Side-chain swaps in a minibinder for DNA-3-methyladenine glycosylase II

The starting design was a helical minibinder of 69 residues, set against DNA-3-methyladenine glycosylase II, a DNA repair enzyme from Spirochaetota. All structures and binding effects here were model predictions, and experiments might tell a different story.

Target: MKDRYTPPYWDDACRDLARRDEVLAQLIEKHQGDQLRGSGDAFQTLLNAVVGQQISVAAAQSIWGRLKLAAPEISPSTVLELGPDELRAIGLSRQKVLYIQGIARAFSTGDVTPRLWQNMSDEEIHAQLCSLYGVGPWTADMTLIFFLHRPNILPLGDIGLIHGAARLYNWDSSLSRREETALLKDLGETWHPWRTVATWYIWRDIDAEPVIY

Starting binder: SILDYIKNDEEFLEIAKDLTPEELEELFQEYFERHGDSEDKQQYKFYVHFLGISPKAAVEIFARFLRRR

The binder's third helix lay across the target's Trp138, Phe146 and Trp203, while its fourth ran past the target's Ile159 toward Arg177.

We begin with the binder's leucine 66 to aspartate. The leucine only grazed the target's Arg177. Predicted affinity was lower. Asp66 found no lasting partner, and a negative charge may be unwelcome near the end of this helix.

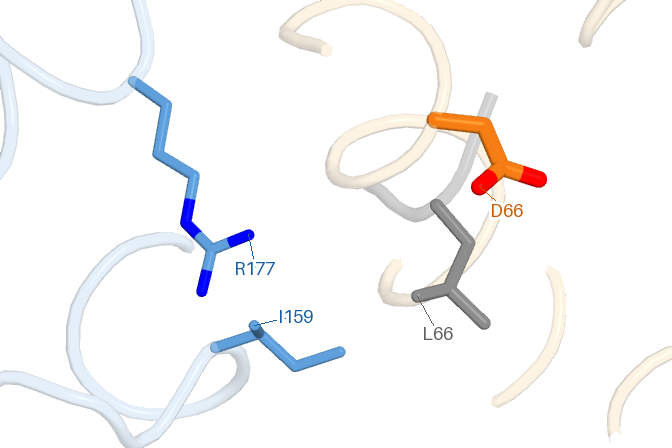
Leucine 66 to aspartate near Ile159 and Arg177, with the old side chain gray, the new one orange and target residues blue. In every panel, a dashed line is a polar contact in that particular model; the discussion ignores those that don't recur across predictions.

The next design paired glutamine 43 to tyrosine with lysine 45 to leucine. Gln43 had rested on the target's Trp138 and hydrogen-bonded to the backbone of Gly157 and Ile159; Lys45 had touched Val57 and bonded to the backbone of Gly52 and Ile55. Together they were predicted to impair binding severely. No reliable pose emerged, perhaps because those bonds were disrupted, though neither swap could be singled out.

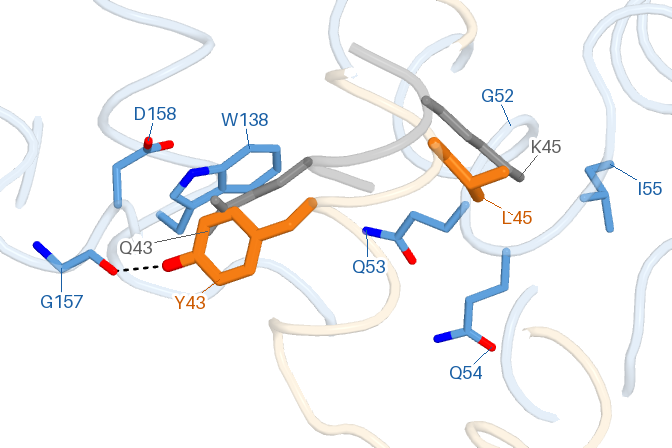
Glutamine 43 to tyrosine and lysine 45 to leucine, with the target's Gly52, Ile55, Trp138 and Gly157.

Arginine 68 to histidine changed a residue that formed a salt bridge with the target's Glu180. Predicted affinity hardly moved. His68 leaned on Arg177 instead, suggesting that the bridge was dispensable.

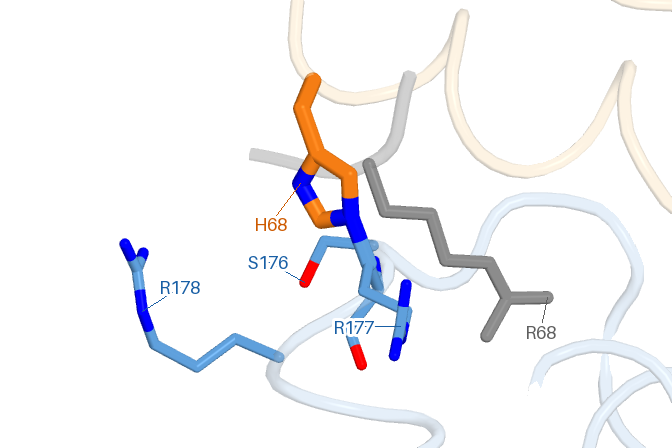
Arginine 68 to histidine by the target's Ser176, Arg177 and Arg178, with the old binder overlaid on the new pose.

Glutamate 25 to serine came with phenylalanine 50 to lysine. The old residues had touched the target's Val57 and Phe146, respectively. This design had lower predicted affinity. Neither newcomer held a contact. Lysine seemed a poor match for an aromatic patch, but its effect was not isolated.

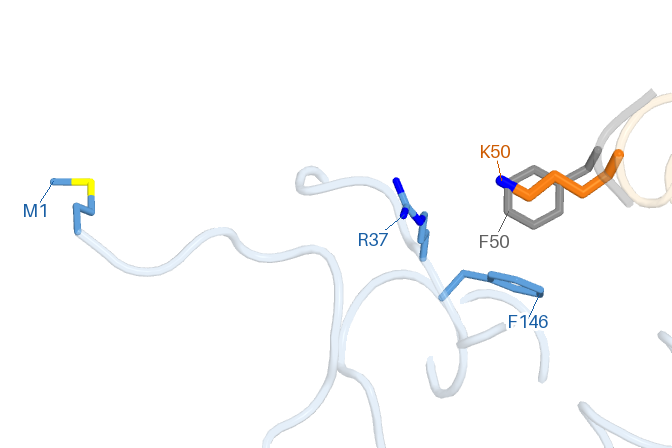
Phenylalanine 50 to lysine, with the target's Met1, Arg37 and Phe146.

Then came glutamate 39 to aspartate and phenylalanine 62 to glutamine. Glu39 had lain against the target's Gly136 and Trp138, hydrogen-bonding to Thr139 and the nearby backbone, while Phe62 had touched Ile159. The pair was predicted to impair binding. Asp39 kept only the Trp138 contact, and Gln62 still met Ile159. Shorter reach at 39 or greater polarity at 62 could have been responsible.

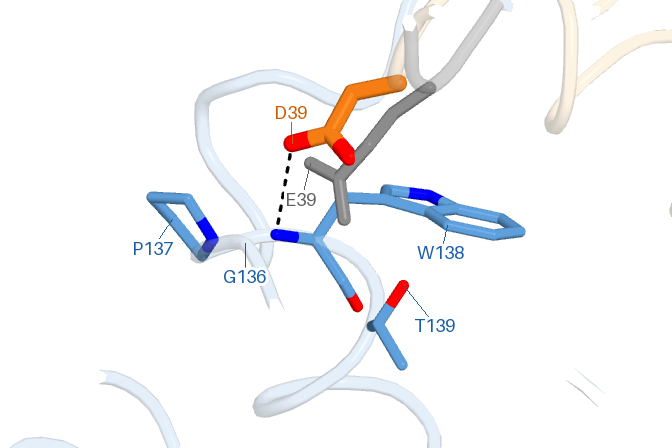
Glutamate 39 to aspartate beside the target's Gly136, Pro137, Trp138 and Thr139.

Lysine 45 to arginine revisited the residue bonded to the target's Gly52 and Ile55 backbone. Predicted binding was essentially unchanged. Arg45 gave up the old contacts and hydrogen-bonded to Asn48, so this spot apparently offered alternatives to a long, basic side chain.

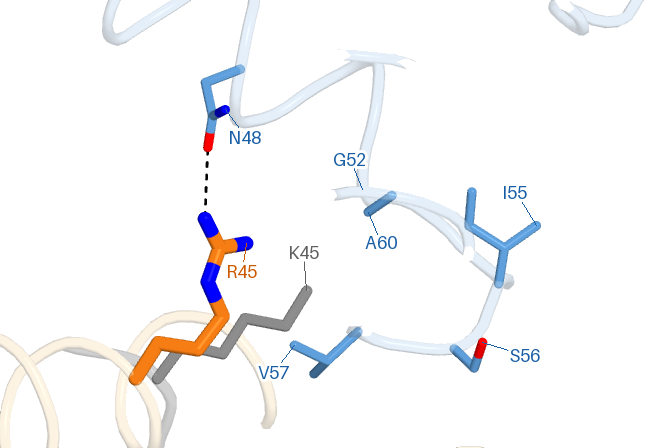
Lysine 45 to arginine among the target's Asn48, Gly52, Ile55 and Val57.

Another design combined tyrosine 47 to glutamate with lysine 56 to leucine. Tyr47 had nestled among the target's Asp158, Gly160, Trp203 and Ile206, hydrogen-bonding to Asp158, Trp203 and the Gly160 backbone; Lys56 had no regular partner. Predicted affinity was far lower, and the pose could not be trusted. Trading a ring for a negative charge beside Asp158 was the likelier cause, although the second swap may have contributed.

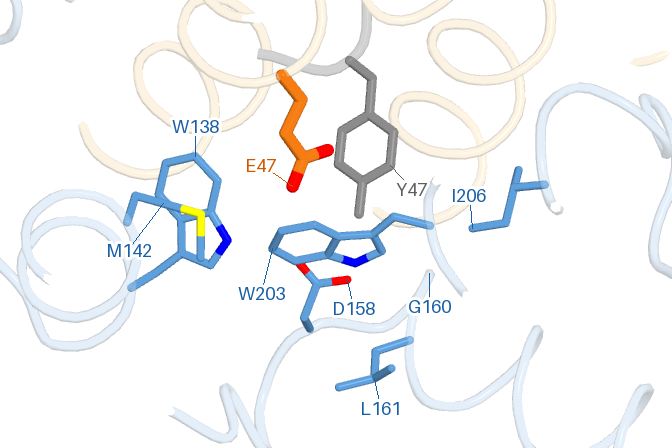
Tyrosine 47 to glutamate, with the target's Asp158, Gly160, Trp203 and Ile206.

Leucine 51 to alanine shortened a residue that sat against the target's Trp200 and Trp203, its backbone bonded to Arg204. The swap was predicted to impair binding. Ala51 kept none of these contacts, presumably because a methyl group could not reach the tryptophans.

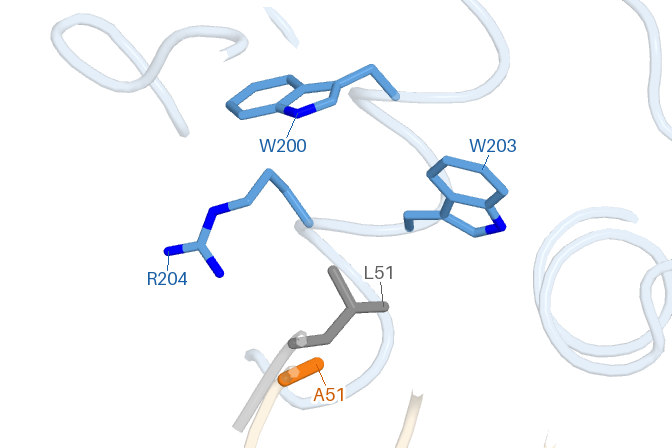
Leucine 51 to alanine opposite the target's Trp200, Trp203 and Arg204.

With isoleucine 61 to leucine, the old side chain had touched the target's His163 and Ile206. Predicted affinity stayed level. Leu61 retained His163 and exchanged Ile206 for Ile159 and Gly160, apparently an even trade between similar hydrophobic shapes.

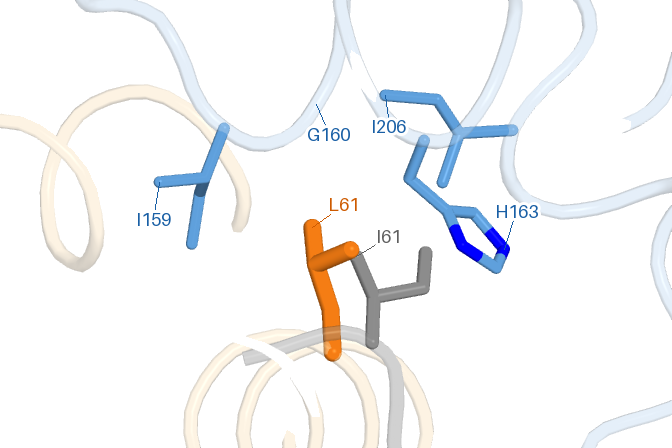
Isoleucine 61 to leucine amid the target's Ile159, Gly160, His163 and Ile206.

Arginine 68 to isoleucine returned to the salt bridge with the target's Glu180. It made little difference to predicted binding. Ile68 had no persistent contact, again implying that the bridge added little. The starting design remained the running best.

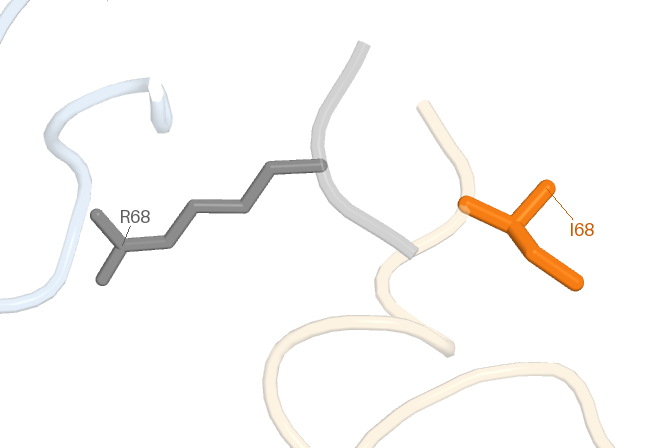
Arginine 68 to isoleucine, with the old binder overlaid on the new pose and no target residue close enough to draw.

Phenylalanine 65 to tryptophan altered a ring lying against the target's Ile159, Ile162 and Arg177, with a backbone bond to that arginine. Predicted affinity was higher, and this became the running best. Trp65 kept the same partners, probably covering them more fully with its broader ring. The binder's Arg68 also gained a backbone bond to Arg177 and settled against Glu180.

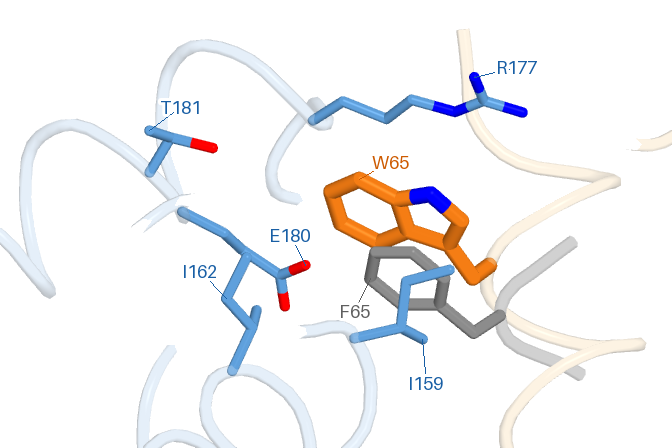
Phenylalanine 65 to tryptophan, with the target's Ile159, Ile162, Arg177 and Glu180.

On that background came glutamine 29 to isoleucine and phenylalanine 62 to leucine. Gln29 had bonded to the backbone of the target's Gln54, and Phe62 had touched Ile159. Predicted affinity was about equal to that of the running best. Ile29 rested on Ile55 and Ser56, while Leu62 stayed on Ile159. Nonpolar contact may have made up for the lost bond, but neither swap was kept.

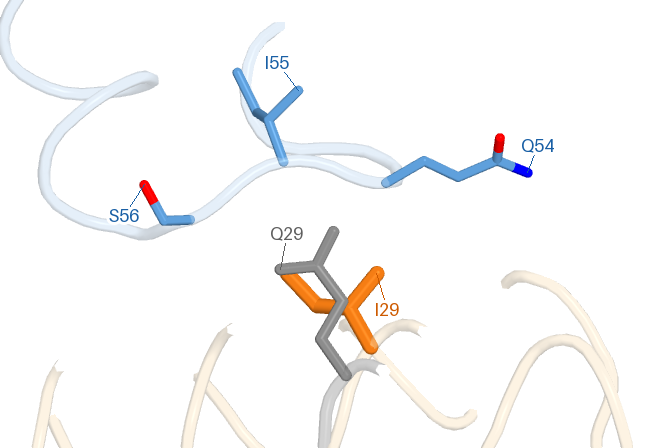
Glutamine 29 to isoleucine next to the target's Gln54, Ile55 and Ser56.

Glutamate 25 to aspartate was joined by leucine 66 to arginine. Glu25 had touched the target's Val57, and Leu66 by now had a backbone bond to Arg177. The combination was predicted to improve binding, and both swaps entered the running best. Asp25 lost its contact, Arg66 preserved the backbone bond, and the binder's Glu33 picked up the target's Gln54. These contacts did not clearly explain the gain. A positive charge might suit the helix end, consistent with the earlier aspartate at 66, but neither swap was tried alone.

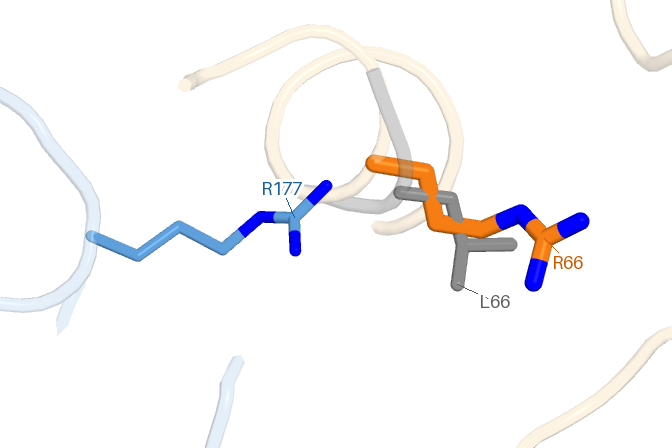
Leucine 66 to arginine alongside the target's Arg177.

Proline 55 to phenylalanine changed a residue at the start of the fourth helix with no lasting hold on the target. Predicted affinity fell sharply. Phe55 found no partner either, while the binder's Glu33 lost the target's Gln54 and Glu39 lost Gly136 and its bond to the Thr139 backbone. The proline may have helped set the binder's shape, so that replacing it disturbed distant contacts.

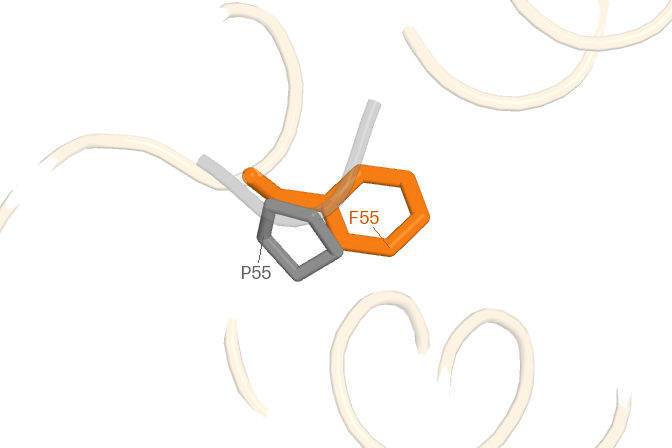
Proline 55 to phenylalanine, with no target residue near enough to show.

Lysine 41 to glutamine replaced a residue that touched the target's Gln54 and bonded to the Ile55 backbone. The predicted effect on binding was negligible. Gln41 bonded to the Gln54 backbone, and the binder's Lys45 regained its bond to Ile55, which plausibly compensated. The swap was not carried forward.

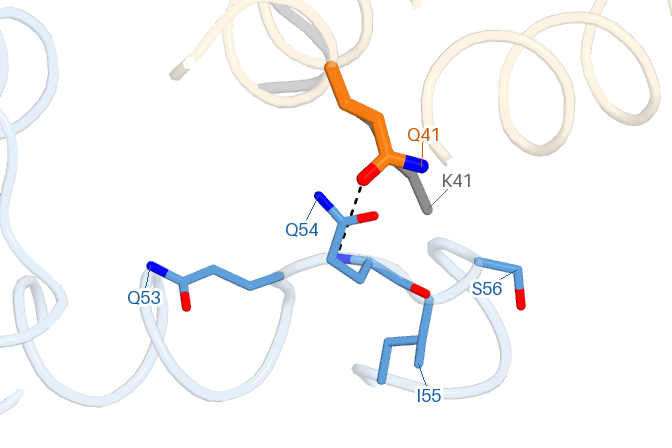
Lysine 41 to glutamine by the target's Gln53, Gln54, Ile55 and Ser56.

The best design overall carried glutamate 25 to aspartate, phenylalanine 65 to tryptophan and leucine 66 to arginine. Its predicted affinity was far higher than at the start, and its interface was modelled with confidence.

Final binder: SILDYIKNDEEFLEIAKDLTPEELDELFQEYFERHGDSEDKQQYKFYVHFLGISPKAAVEIFARWRRRR

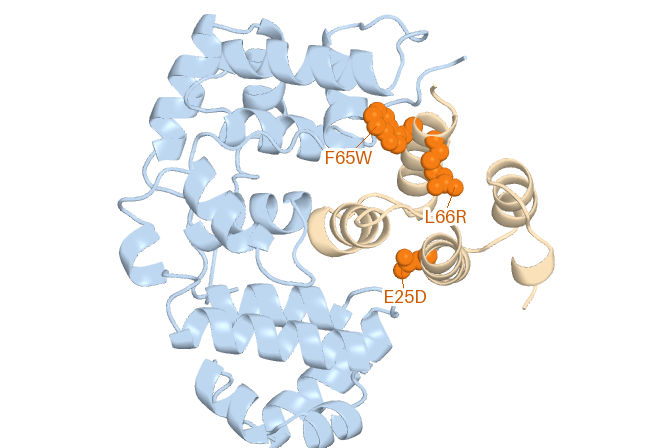
The final complex, with the target pale blue, the binder pale orange and the side chains changed from the start as orange spheres.

What did this target want? The predictions favored a hydrophobic center, with the binder's Phe46, Tyr47, Phe50 and Leu51 covering the target's Trp138, Phe146, Trp200, Trp203 and Ile206, and Tyr47 also bonding to Asp158. Around it, they favored polar side chains long enough to reach the target's backbone at binder positions 39, 41, 43 and 45. The evidence for 39, 43, 47 and 50 came from paired swaps, and Phe46 was never varied.

On the fourth helix, they favored tryptophan at 65 against the target's Ile159, Ile162 and Arg177, with hydrophobic residues at 61 and probably 62. Arginine at 66 did well in company with aspartate at 25, and position 68 was forgiving. The predictions argued against shrinking Leu51, placing aspartate at 66 and, more tentatively, putting charges into the aromatic center. They also favored keeping Pro55, even though it made no steady contact with the target.